Review of a nanobody series against a CopG-family ribbon-helix-helix protein

The target is a ribbon-helix-helix protein of the CopG family from an unclassified member of Candidatus Bathyarchaeota. Proteins with this fold commonly bind DNA.

Target sequence: MQKTAERLVVPVRFSRSEIEKIDKTVERLGLKSRSELIREATEKYIQEAGSLKVIEIRDNVSLQEAKAEILAYLRHHKEAETFDIANDLRLDLDLTVRALKELWEEGKVS

The binder is a nanobody of 124 residues, numbered here sequentially along the chain.

Starting design: QVQLVESGGGSVQAGGSLRLSCAASGSAGRPKSKAWFRQAPGKGREGVAVISSGTIYADAVKGRFTISQDNAKNTLYLQMNSLKPEDTAMYYCAAGILIGGSRGALNEKLWHYWGQGTQVTVSS

Here is the predicted structure of the unmutated complex.
């Protein structure tokens, strides 16, 4: 009698915006499914005891280039958050925060 | 363009309560996300409470502090109950753009506008 046949379903609810982020990450990383992302993220978190995700950041992006990219990003991502912007565009967090402040002061984001 | 002014700080005995206020002024389009941070002597500035797409509290203050806001008055509040000596710090009001509701919102680097701070001192 096999003892390894158990597979359990753990139902988890996500908001629409969370699902959109998951789907974009699945596509960006070349994963096969939402479930693959969730399992990999869970395993990594457990193994690394909550280590921060390491993201390759572009260090040759000017403030003006960052602002233009952020504006283009926001046309397609109405509920984007600062971390989403920085991660998806591979921008330094400080640069992202500064660019957002300038765009806000110019009236280009709300 | 955005100005944040804290008030309501002071000295209180352990177990006491204080209510901090942060008056926000500035042009239309003012950032919707608000937070309280604090900095104790010799320590870094740490997030205390955030109101954005949700409400987030640092573990050290959960159940004792309550963040709220009155949009009609453009005022942010921090109700601090059951105060402890380790709550002694300069408390700062902050406002931010596209902050979100994750625990990353407690990261001071995300916040764009800051007040000057109000001192809270809790004695034994």

The structures are computed models, and the binding outcomes are likewise predictions with no laboratory affinity measurement behind them.

The starting design sat on the target mainly through CDR3, with help from CDR1. At one end, binder L98 packed against target L74, E81 and L100 and paired backbone to backbone with target T82, while binder L110 lay against target T82, F83 and L93. At the other end, binder I97 and P31 rested on target W104. Binder Y113 covered target K101 and W104 and hydrogen-bonded to target E105, and binder H112 reached the backbone of target V97. The surface is therefore mixed: greasy patches bordered by charged side chains.

1. The first mutant carried G104R in CDR3. In the parent, G104 had no side chain to offer and only grazed target F83. The replacement is expected to help, and it was carried forward. R104 formed salt bridges with target E81 and D84 and also lay against target F83, while the side-chain hydrogen bond from binder H112 to the backbone of target V97 was lost. The likely reason is charge: a positive side chain now faced two acidic ones.

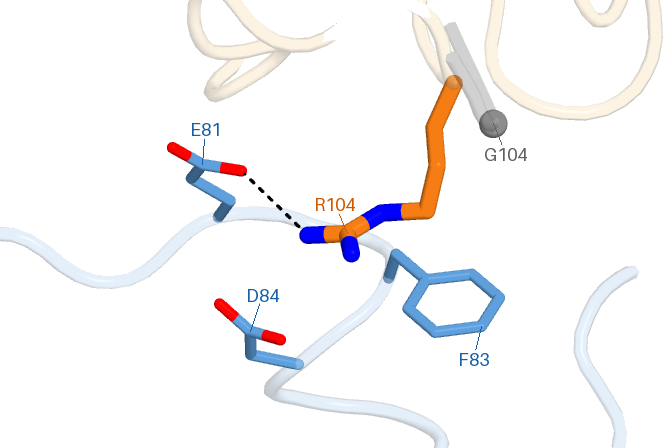
G104R, with the old side chain in gray, the new one in orange and target residues E81, F83 and D84 in blue. These views use one predicted model apiece and draw its polar contacts as dashes; the text counts only contacts that most of the models share.

2. The next mutant combined R30F in CDR1 with R104F in CDR3. In the parent, R30 made slight contact with target W104, whereas R104 held the salt bridges to target E81 and D84. Together the replacements are expected to hurt, so the parent stayed. F30 touched target W104 no more than R30 had. F104 packed against target A49 and F83, but both salt bridges were gone, a probable cost since phenylalanine carries no charge. The pair was not separated here.

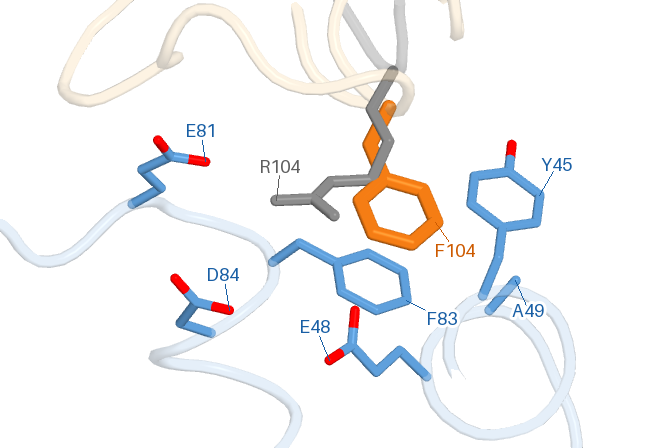
R104F, shown with target residues Y45, E48, A49, E81, F83 and D84.

3. W111F and Y113W were tried together in CDR3. W111 had made only slight contact with target V97; Y113 packed against target K101 and W104 and hydrogen-bonded to target E105. The mutant is expected to perform about as well as the parent, which was kept. F111 had no steady contact with the target. W113 still covered target K101 and W104 but lost the hydrogen bond to E105. Retained aromatic packing may have offset that loss.

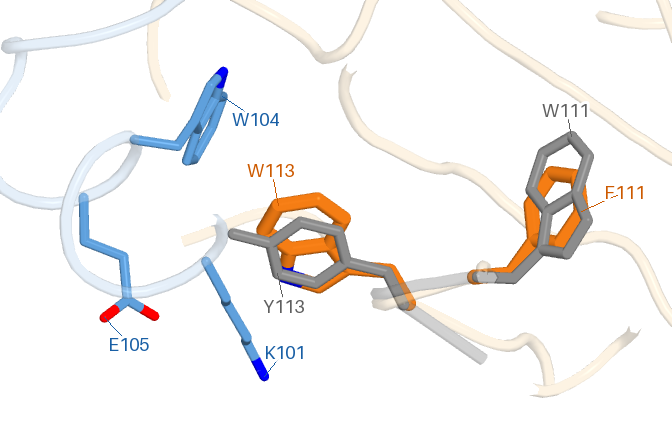
Y113W and W111F, shown with target residues K101, W104 and E105.

4. R104M returned to the arginine that bridged target E81 and D84 and lay against target F83. This replacement is expected to hurt badly, and it was dropped. The model gave no trustworthy placement for the mutant, so there are no new contacts to read. Methionine is fairly long but uncharged, which suggests that length and grease alone cannot stand in for the positive charge beside the two acids.

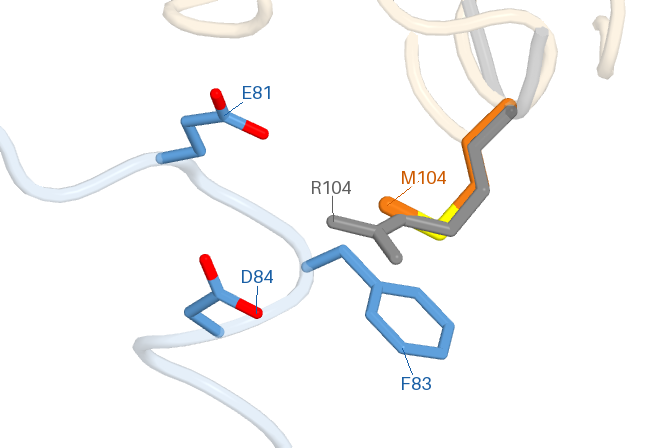
R104M, with the mutant laid onto the parent's pose, beside target residues E81, F83 and D84.

5. Y113R replaced the tyrosine that packed against target K101 and W104 and hydrogen-bonded to target E105. The change is expected to make little difference, and the parent stayed. R113 kept its packing on target W104 but brought a positive charge close to target K101. Elsewhere, binder K32 reached target S110 and binder I97 gained target L100 and V109, though I97 lost its backbone hydrogen bond to target T82. The new packing perhaps balanced the lost bond and the like charges.

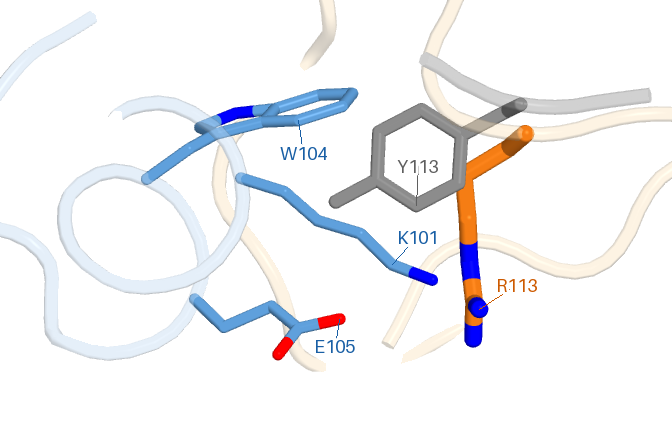
Y113R, shown with target residues K101, W104 and E105.

6. G100L put a bulky side chain at a CDR3 glycine that had made only slight contact with target E81. The mutant is expected to hurt badly and was not kept. On paper it gained contacts: binder L100 packed against target E81, binder L98 against target L100, and binder H112 hydrogen-bonded to the backbone of target V97. These contacts do not explain the result. One possibility is that the loop needs the small size and backbone freedom of glycine here.

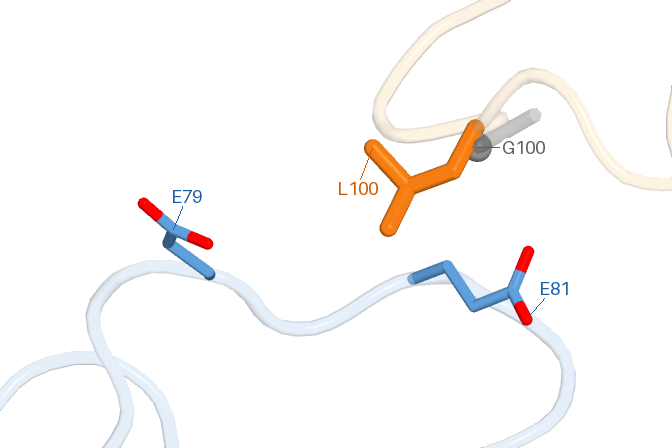
G100L, shown with target residues E79 and E81.

7. R30M changed the CDR1 arginine that lightly touched target W104. It is expected neither to help nor to hurt, so the parent remained. M30 made the same slight contact, and binder H112 regained its hydrogen bond to the backbone of target V97. A side chain with so little contact probably had little to lose, and its charge seems not to have mattered much.

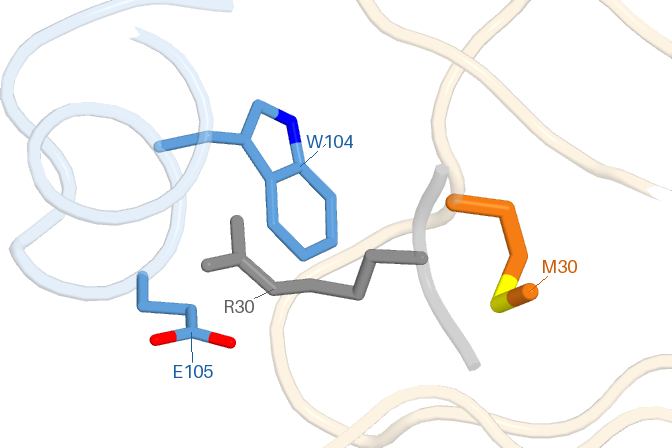
R30M, shown with target residues W104 and E105.

8. L98Y altered a central CDR3 residue. L98 packed against target E81, and its backbone hydrogen-bonded with target T82. The replacement is expected to help, and it joined the parent. Y98 kept the backbone pairing and spread its side chain over target L74, E81, L100 and V109. Binder I97 gained packing on target L100 but lost its backbone hydrogen bond to target T82, and binder H112 bonded to the backbone of target V97. The larger aromatic ring probably covers more of this mixed surface.

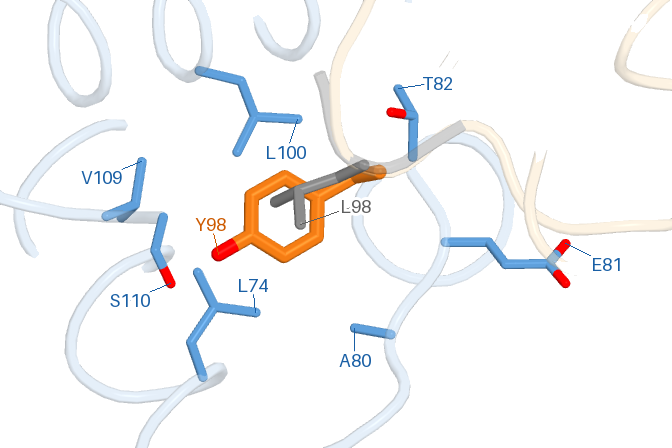
L98Y, with the old binder laid onto the new pose, beside target residues L74, A80, E81, T82, L100, V109 and S110.

9. R103P changed a CDR3 arginine that had no steady contact with the target. The mutant is expected to bind about as well as the parent, which was retained. P103 did not touch the target steadily either. With no contact before or after, an even result is unsurprising, and the loop apparently tolerated the stiffer residue.

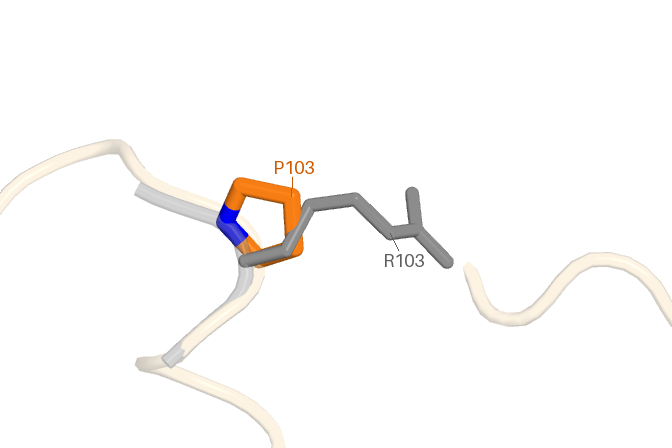
R103P, where no target residue lies close enough to be drawn.

10. I97V was paired with Y113F. I97 packed against target L100 and W104; Y113 covered target K101 and W104 and hydrogen-bonded to target E105. Together they are expected to leave binding roughly level, and the parent was kept. V97 held on to target W104 but lost target L100, as its smaller side chain might suggest. F113 kept its packing but, lacking the hydroxyl, lost the hydrogen bond. Neither loss appears costly in this pairing, though the two were not tested apart.

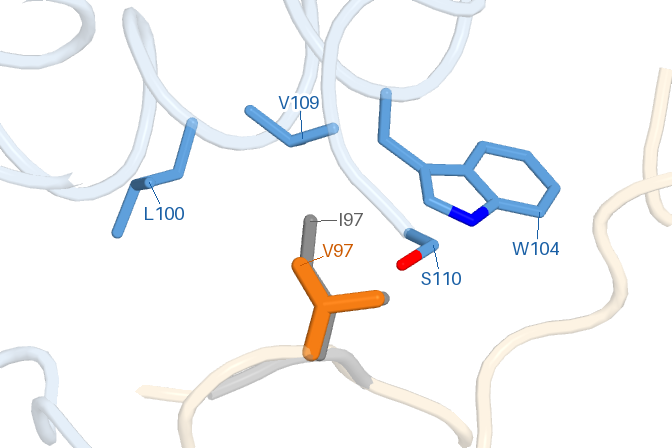
I97V, shown with target residues L100, W104, V109 and S110.

11. H112W replaced the histidine that packed against target V97 and K101 and hydrogen-bonded to the backbone of target V97. This mutant is expected to help and became the parent. W112 gave up that hydrogen bond and lay across target L100, K101 and W104. Two neighboring contacts went: binder I97 with target L100, and binder L110 with target L93. The broad aromatic surface of tryptophan probably more than repaid those losses.

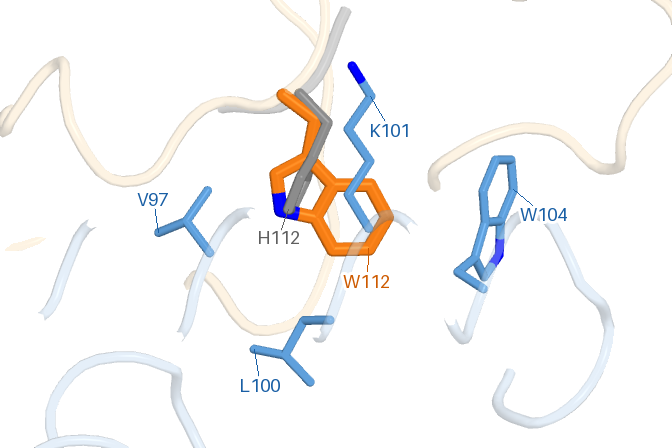
H112W, shown with target residues V97, L100, K101 and W104.

12. K109W exchanged a CDR3 lysine that packed against target L93 for a large aromatic residue. It is expected to hurt, and the parent stayed. W109 left target L93 and settled against target A49. Size alone evidently did not pay here; the loss of a positive charge near target D94 may also have counted, although the parent showed no salt bridge there.

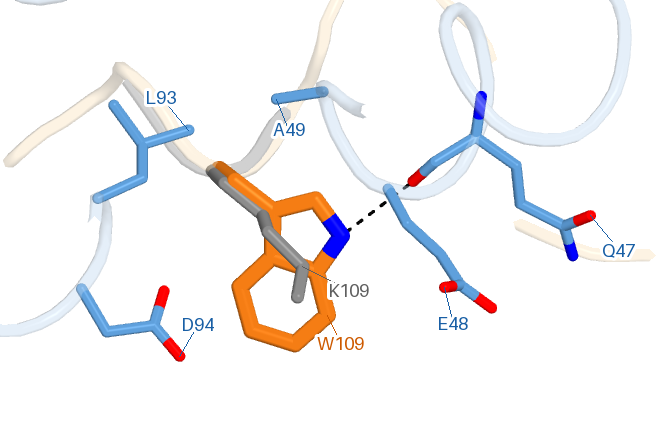
K109W, with the old binder laid onto the new pose, beside target residues Q47, E48, A49, L93 and D94.

13. L110K placed a charge where a leucine had packed against target T82 and F83. The replacement is expected to hurt badly and was discarded. No reliable pose emerged, so the new side chain's contacts are unknown. The likeliest reading is that a charged lysine is a poor substitute for a greasy side chain lying against target F83.

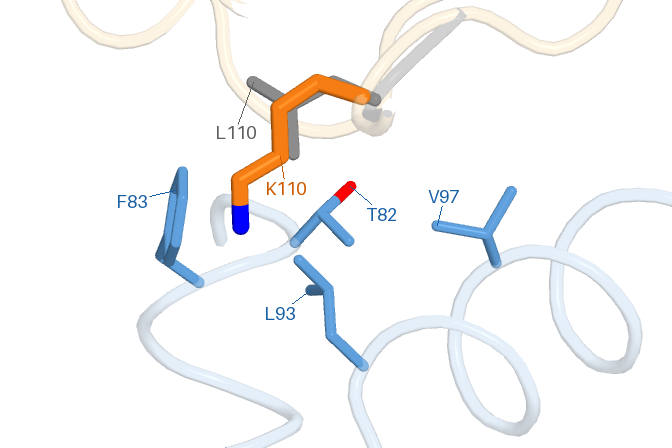
L110K, with the mutant laid onto the parent's pose, beside target residues T82, F83, L93 and V97.

14. P31L in CDR1 came with I99V in CDR3. P31 packed against target W104, while I99 only skimmed target E81. The pair is expected to help, and both were carried forward. L31 still packed against target W104, and V99 made the same light contact as before. Around them, binder S27 met target W104, binder K32 hydrogen-bonded to the backbone of target S110, and binder K109 formed a salt bridge with target D94. These added contacts could account for the gain, but credit cannot be divided between the two replacements.

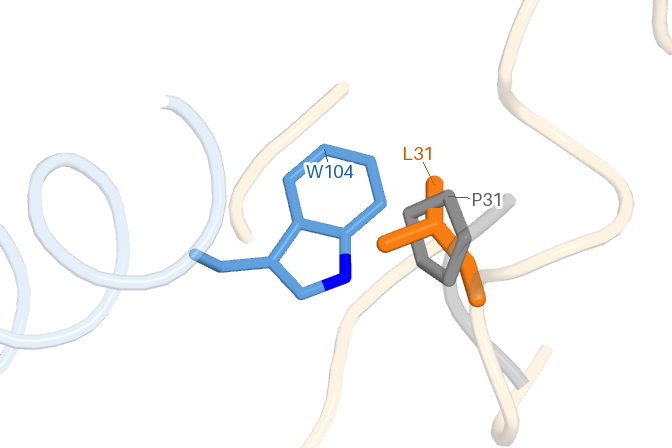
P31L, shown with target residue W104.

15. K109R swapped one positive side chain for another. K109 packed against target L93 and bridged target D94. The mutant is expected to match the parent closely, and the parent was kept. R109 made the same two contacts. That fits simple chemistry, since both residues pair a positive charge with a long carbon chain.

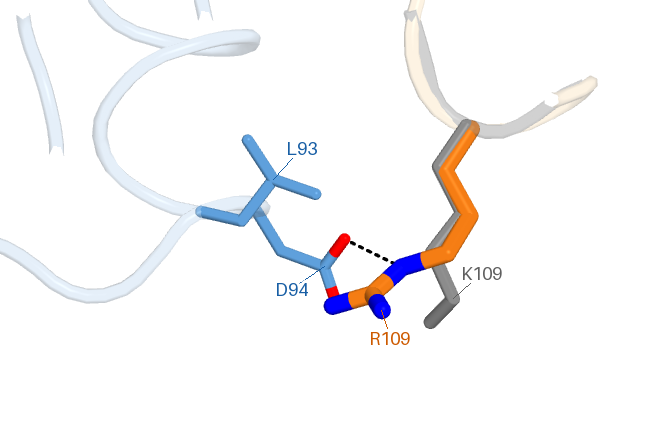
K109R, shown with target residues L93 and D94.

16. G100D was combined with Y113F. G100 lightly touched target E81; Y113 packed against target K101 and W104 and hydrogen-bonded to target E105. The mutant is expected to hurt badly, leaving the parent in place. The backbone of D100 hydrogen-bonded to target E81, and F113 kept its packing without the hydrogen bond. Binder Y98 gained target V109, but binder K109 lost both target L93 and D94. Y113F had been tolerated alongside I97V, so suspicion falls on losing the glycine, though this pair does not prove it.

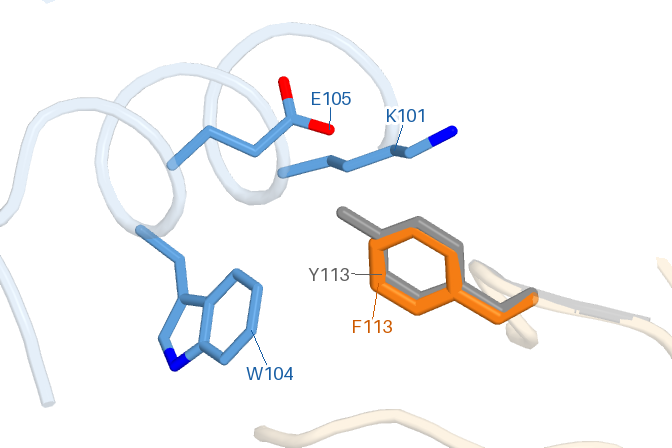
Y113F, shown with target residues K101, W104 and E105.

The best design overall was the mutant from paragraph 14, carrying G104R, L98Y, H112W, P31L and I99V. It is expected to bind far better than the starting design, and its modelled interface is confident.

Final design: QVQLVESGGGSVQAGGSLRLSCAASGSAGRLKSKAWFRQAPGKGREGVAVISSGTIYADAVKGRFTISQDNAKNTLYLQMNSLKPEDTAMYYCAAGIYVGGSRRALNEKLWWYWGQGTQVTVSS

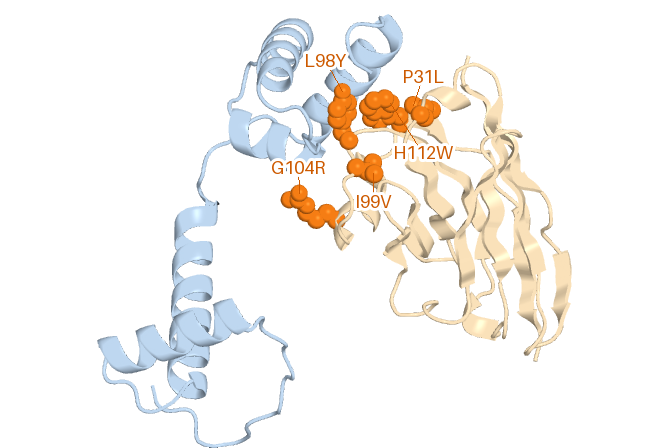
The whole final complex, with the target in pale blue, the binder in pale orange and the side chains that differ from the start as orange spheres.

What the predictions favor against this target is a CDR3 that matches greasy, aromatic and charged side chains to their own patches. Position 104 wants arginine, facing target E81 and D84; methionine failed there, and phenylalanine did so in a pair. Position 98 favors tyrosine over leucine, with its backbone still paired to target T82. Position 110 should stay greasy against target T82 and F83, since lysine failed. Position 109 suits lysine or arginine near target L93 and D94, not tryptophan.

Around target K101 and W104, tryptophan at 112 is favored over histidine. Position 113 is more forgiving: tyrosine, arginine and, in pairs, tryptophan or phenylalanine all gave similar predictions, so its hydrogen bond to target E105 looks dispensable. Leucine at 31 also rests on target W104, but its benefit was seen only together with I99V. Positions 30 and 103 tolerated the single changes tried and seem poor places to look for gains.

Above all, glycine at 100 is best left alone. Leucine there was expected to hurt badly, as was aspartate in a pair, even though both models showed new contacts with target E81. An added contact is not by itself a reason to expect better binding.